User: The target is a type II toxin-antitoxin system PemK/MazF family toxin.

Target sequence: MIIMSKPKFVEGDIVYCHLPKKEKAEFMENKLSLLLIKRSYGNFNVCRITKKLWKGVLTFKITNEDLEEGKLKAIPSYVVLEDIFTVNERRFSKRKKGKLKENVLDKIKEEIRKSIV

Starting minibinder: SRAEFDREIQRVVDEIARMKARGVSDLDVFIFVTHEANRIALKLGYSVSYIRRRVRREYRRYRARQ

Modelled complex:
């Protein structure tokens, strides 16, 4: 008889992790990040979450009403959709900091789809 | 150079068209464009936002010709 355990991290979870600046030698340390897409071998595509609204950058605004679990310290916060990182779950904070409601995660994915057309 | 930049933009647009023809999801196309915009920005010095706008514009022009 096999006892199944639930996955440690799933899409929609909010964690802290270090994010490399793309094509640079620097890291953004300990950044609040949304787990957008689960990939193979414990990898996720992630977006950073920031309190700053950057002019001309594709973002998605969130508040605590958009969370199923946890609490944002800065309200509103912005999911930065233009910067997507691939990060292994080994590099996430031991404890997740929150989770988006499923319908909010779906809205984010739809906003990404619309940006192509 | 400007000519080099235009070639990079067209290369990205052509690949988007091929990816969509193969049924690649829009999320994966977006991730591809994100990576290419960052690569082109580093290589040629243009901003990522400008590159994204040029790719989107040229892709829409491609679509209008279909």
């Amino acid at each position: 008889m096999i006892i199944m355990s639930k996955p440690k991290f799933v899409e929609g979870d909010i964690v802290y992790c270090h994010l490399p600046k793309k094509e640079k030698a620097e890291f953004m340390e300990n950044k609040l990040s949304l787990l957008l897409i689960k990939r193979s071998y414990g990898n996720f595509n992630v977006c950073r979450i920031t309190k700053k609204l950057w002019k001309g950058v594709l973002t998605f605004k969130i508040t605590n009403e958009d969370l199923e679990e946890g609490k944002l310290k800065a309200i509103p916060s912005y999911v930065v959709l233009e910067d997507i990182f691939t990060v292994n779950e080994r590099r996430f904070s031991k404890r997740k900091k929150g989770k988006l409601k499923e319908n909010v995660l779906d809205k984010i994915k739809e906003e990404i789809r619309k940006s192509i057309v | 150079s400007r000519a080099e930049f235009d070639r990079e933009i067209q290369r990205v647009v052509d690949e988007i068209a091929r990816m969509k023809a193969r049924g690649v999801s829009d999320l994966d196309v977006f991730i591809f464009v994100t990576h290419e915009a960052n690569r082109i920005a580093l290589k040629l010095g243009y901003s990522v936002s400008y590159i994204r706008r040029r790719v989107r514009r040229e892709y829409r022009r491609y679509r209008a010709r279909q």

Reply: All structures and binding outcomes here are predictions, not measurements.

User: What does the binder mutation L27->V do?

Reply: It is predicted to be tolerated, and the starting design remains the incumbent. L27, on binder helix 2, lies against target I37, K109 and I112, while valine reaches only I37. A smaller hydrophobic side chain seems sufficient here.

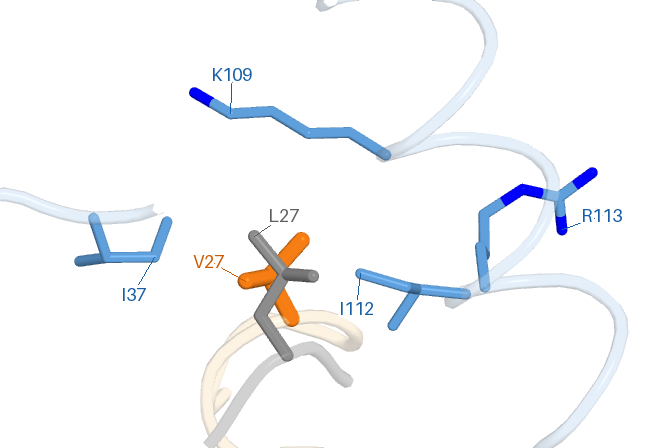
L27->V beside target I37, K109, I112 and R113, with the old side chain gray, the new one orange and target residues blue. Here and below, any dashes link polar atoms that lie close in one sampled model; the text follows the consensus of the predictions, so the two can differ.

User: And L42->Y, further along that helix?

Reply: The ranking is essentially unchanged, so leucine stays. Both side chains rest against target E23, and the aromatic ring finds no new partner.

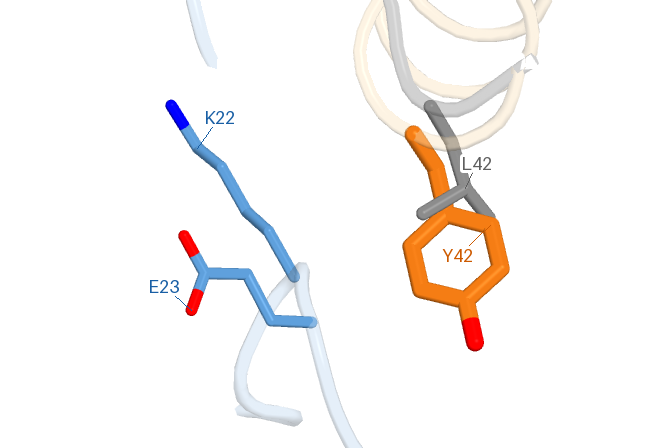
L42->Y with target K22 and E23.

User: What about L42->H?

Reply: This also ranks level with the incumbent and is not kept. Histidine only grazes target E23, while binder S49 gains a hydrogen bond to the backbone of target G56. Position 42 appears fairly permissive.

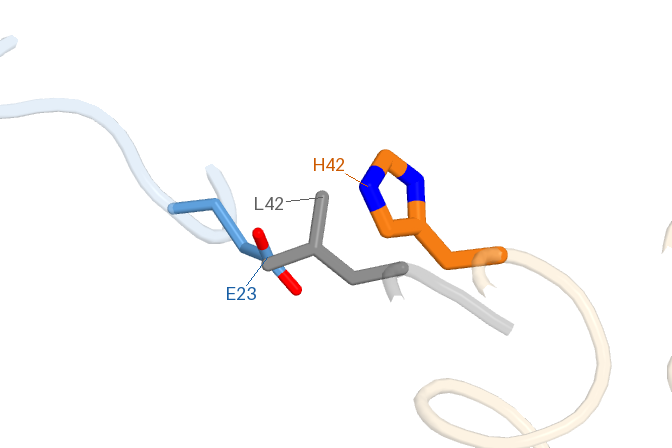
L42->H beside target E23.

User: How does N38->H fare?

Reply: It is predicted to bind more tightly and becomes the incumbent. On binder helix 2, N38 hardly reaches target K22, whereas histidine hydrogen-bonds to target D83 and the backbone of E82. The bond from binder S49 to target G56 appears too, but it accompanies no gain with L42->H, so histidine's bonds to this acidic patch are the likelier cause.

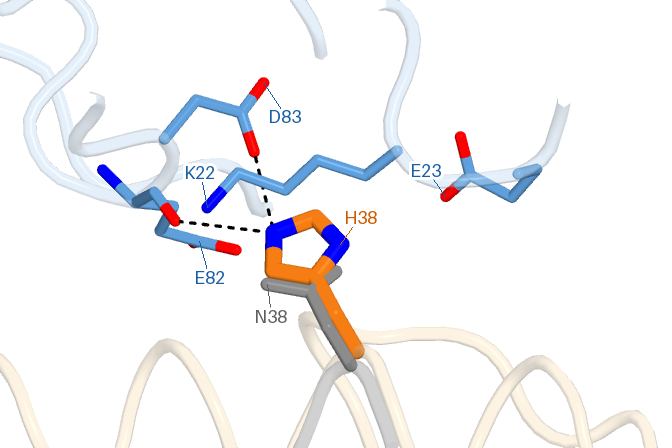
N38->H with target K22, E23, E82 and D83.

User: What happens with T34->Y?

Reply: The design ranks far lower, and threonine stays. T34, on binder helix 2, sits at the edge of contact with target E82 and I84. The tyrosine variant cannot be placed reliably on the target, so crowding by the large ring is only a guess.

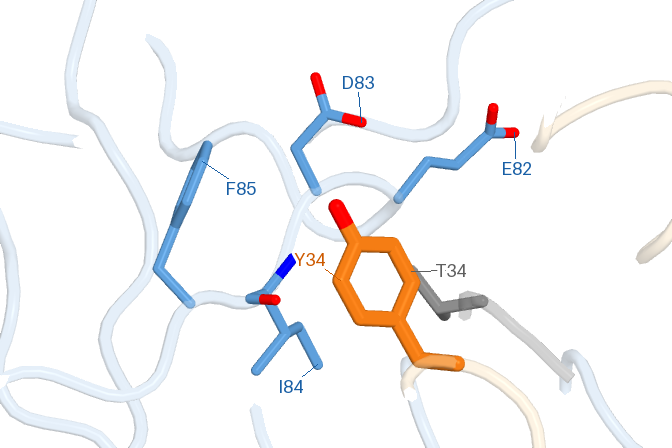
T34->Y near target E82, D83, I84 and F85.

User: And D28->R?

Reply: That mutation is predicted to be severely damaging and is dropped. D28, on binder helix 2, forms a salt bridge with target R39. The variant has no dependable binding geometry, plausibly because arginine replaces that attraction with repulsion between positive charges.

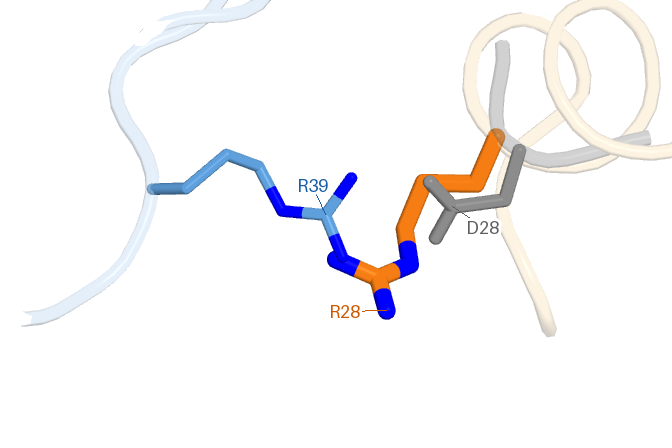
D28->R with target R39.

User: On binder helix 3, what does R56->F do?

Reply: It ranks higher and joins H38 in the incumbent. Arginine contacts target S115 and hydrogen-bonds to its backbone, while phenylalanine settles against target I116. Elsewhere, binder D26 gains contact with target I116, binder T34 meets target E82, and binder H35 hydrogen-bonds to the backbone of target I84. The benefit may come from both hydrophobic packing and a closer fit of helix 2.

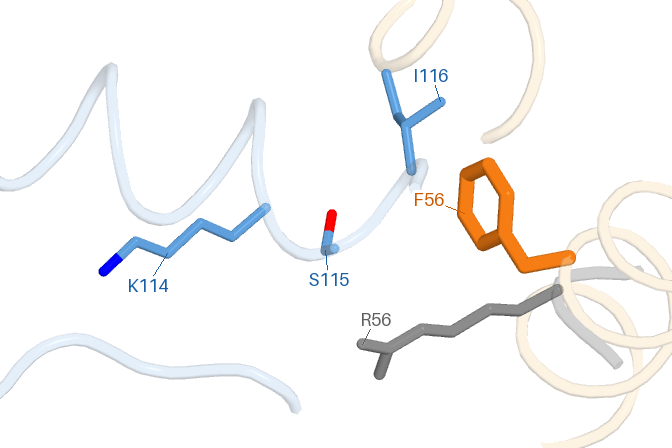
R56->F beside target K114, S115 and I116.

User: What about F56->W?

Reply: Tryptophan is predicted to bind more weakly, so F56 stays. Either ring contacts target I116, but binder V29 loses its own contact with that residue. The larger ring may shift the fit, though the contacts alone do not establish why it does worse.

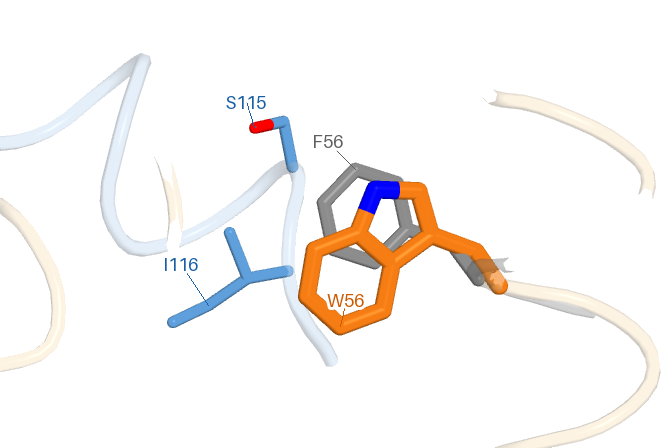
F56->W with target S115 and I116.

User: How does the S49->K trial come out?

Reply: It ranks far below the incumbent. There, S49 on binder helix 3 hydrogen-bonds to target E82, whereas lysine merely brushes target K55 and G56. Binder V29 and T34 also lose their packing, and binder H35 loses its bond to target I84. A long side chain here seems to disturb the wider interface, and serine is retained.

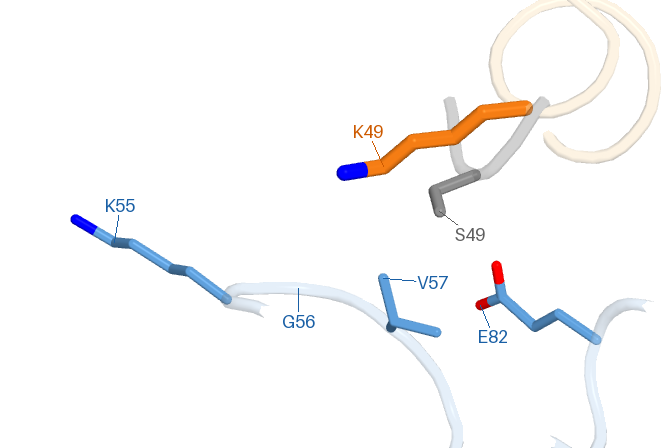
S49->K near target K55, G56, V57 and E82.

User: Back on binder helix 2, what does F30->L do?

Reply: Much weaker binding is predicted, and the mutation is discarded. F30 nestles among target L58, L81, I84, I112 and I116, while the leucine variant yields no trustworthy placement. Leucine is hydrophobic too, so this pocket probably needs the size and shape of the ring.

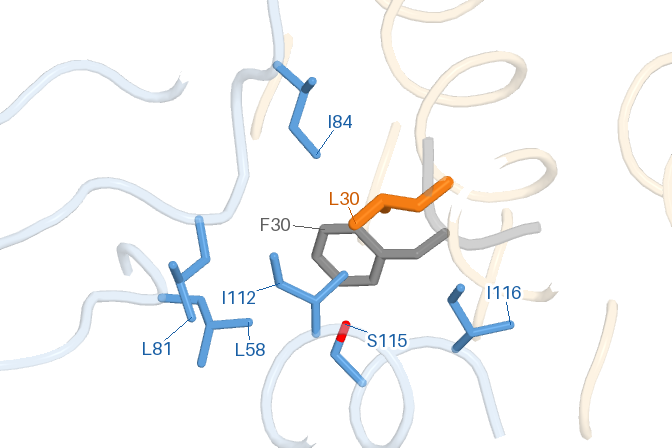
F30->L amid target L58, L81, I84, I112, S115 and I116.

User: And R60->H?

Reply: It is predicted to be tolerated, with no gain, so the incumbent stands. R60, on binder helix 3, leans on target V117, which histidine scarcely reaches. That contact apparently contributes little.

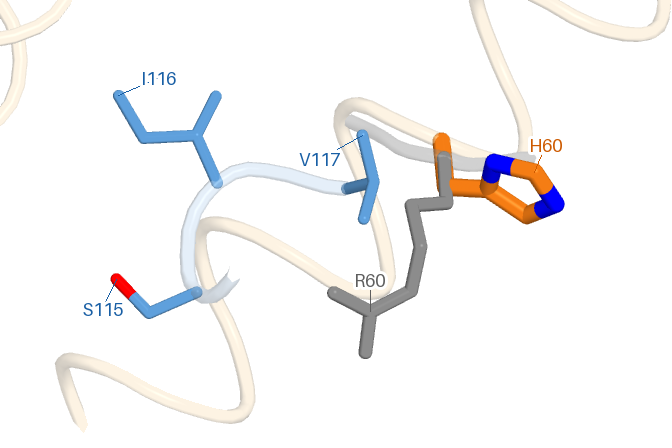
R60->H beside target S115, I116 and V117.

User: What happens with L27->S?

Reply: The variant ranks much lower and is set aside. Leucine's packing against target I37, K109 and I112 dwindles to a glancing touch on I37. Since valine is tolerated, serine is probably too small and polar to cover this patch.

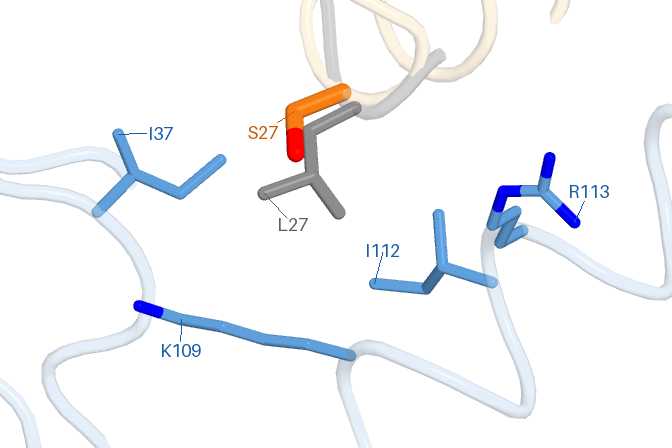
L27->S with target I37, K109, I112 and R113.

User: What about L27->Q?

Reply: This is predicted to be damaging too, though less so than serine, and leucine stays. Glutamine keeps contact with target I37 and K109 but loses I112. Valine also loses I112 without penalty, which points to polarity as the problem.

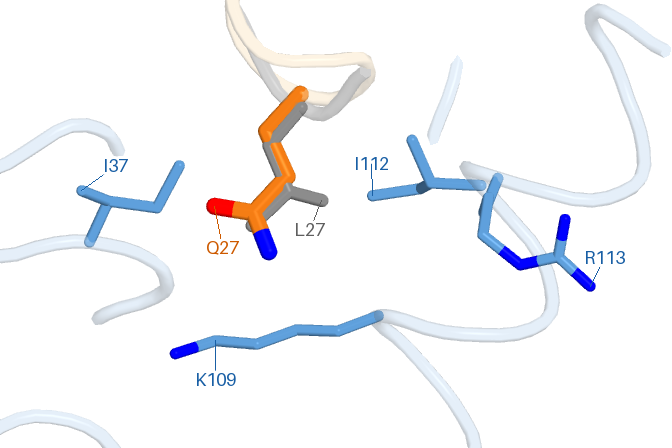
L27->Q near target I37, K109, I112 and R113.

User: How does F30->W fare?

Reply: It ranks lower, leaving F30 in place. Tryptophan retains target L58, L81, I112 and I116, adds E82 and S115, and hydrogen-bonds to the backbone of L81, but it loses I84. The added contacts apparently do not make up for phenylalanine's fit in the hydrophobic pocket.

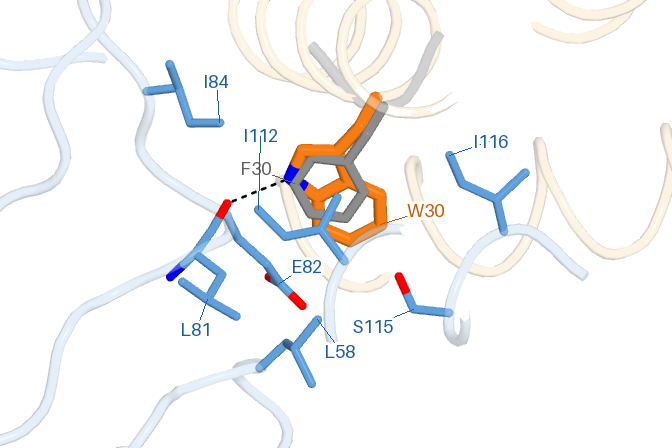
F30->W amid target L58, L81, E82, I84, I112, S115 and I116.

User: And L27->R?

Reply: The design is predicted to bind far more weakly and is not kept. Its position on the target is uncertain, so no new contacts can be assigned. Where leucine meets target I37, K109 and I112, a positive charge would plausibly suit neither the isoleucines nor the lysine.

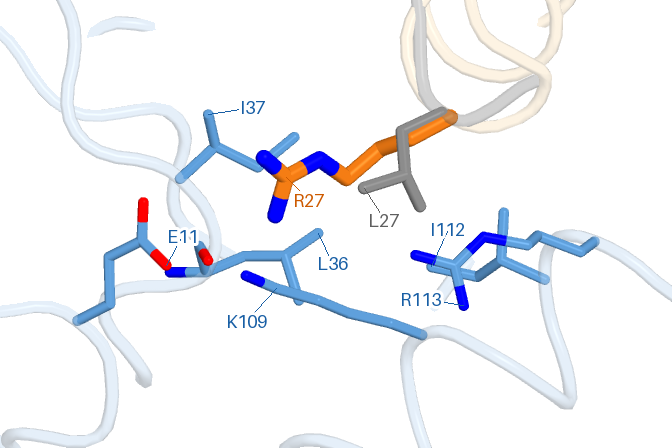
L27->R laid onto the earlier design's pose, with target E11, L36, I37, K109, I112 and R113.

User: What does R52->W do?

Reply: It is predicted to be advantageous and is carried forward. In the incumbent, R52 on binder helix 3 lies against target E82 and forms a salt bridge with it. Tryptophan keeps that packing, hydrogen-bonds to E82, and also reaches target L58 and S115. Binder F30 gains contact with target E82, while binder V29 loses target I116. The indole probably helps by covering more surface while still offering a hydrogen-bond donor.

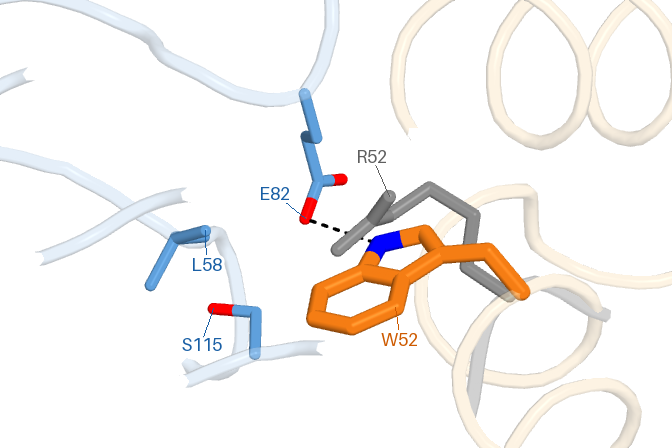
R52->W with target L58, E82 and S115.

User: Which design is best overall?

Reply: The one carrying N38->H, R56->F and R52->W, which ranks far higher than the start and has a confidently predicted interface.

Final sequence: SRAEFDREIQRVVDEIARMKARGVSDLDVFIFVTHEAHRIALKLGYSVSYIWRRVFREYRRYRARQ

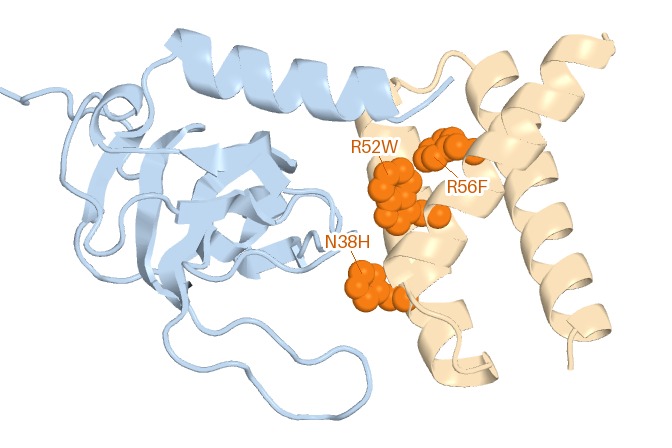
The final complex, with the target pale blue, the binder pale orange, and the mutated binder side chains H38, W52 and F56 as orange spheres.

User: What does this target want from a binder?

Reply: The predictions favor a hydrophobic center on binder helix 2, flanked by specific polar contacts. Phenylalanine at position 30 suits the target pocket of L58, L81, I84, I112 and I116 better than leucine or tryptophan does. Binder position 27 calls for a nonpolar side chain, leucine or valine, against target I37. Around these, binder D28 pairs with target R39, and binder H38 hydrogen-bonds to target D83.

On binder helix 3, they favor a small serine at 49 and tryptophan at 52, both bonding to target E82, and phenylalanine at 56 against target I116. Binder positions 42 and 60 tolerate the replacements tried.

For predicted binding, the things to avoid in the binder are polar or positive side chains at 27, charge reversal at 28, tyrosine at 34, lysine at 49, leucine at 30, and tryptophan at 30 or 56. Extra bulk appears to help only where the target surface has room for it.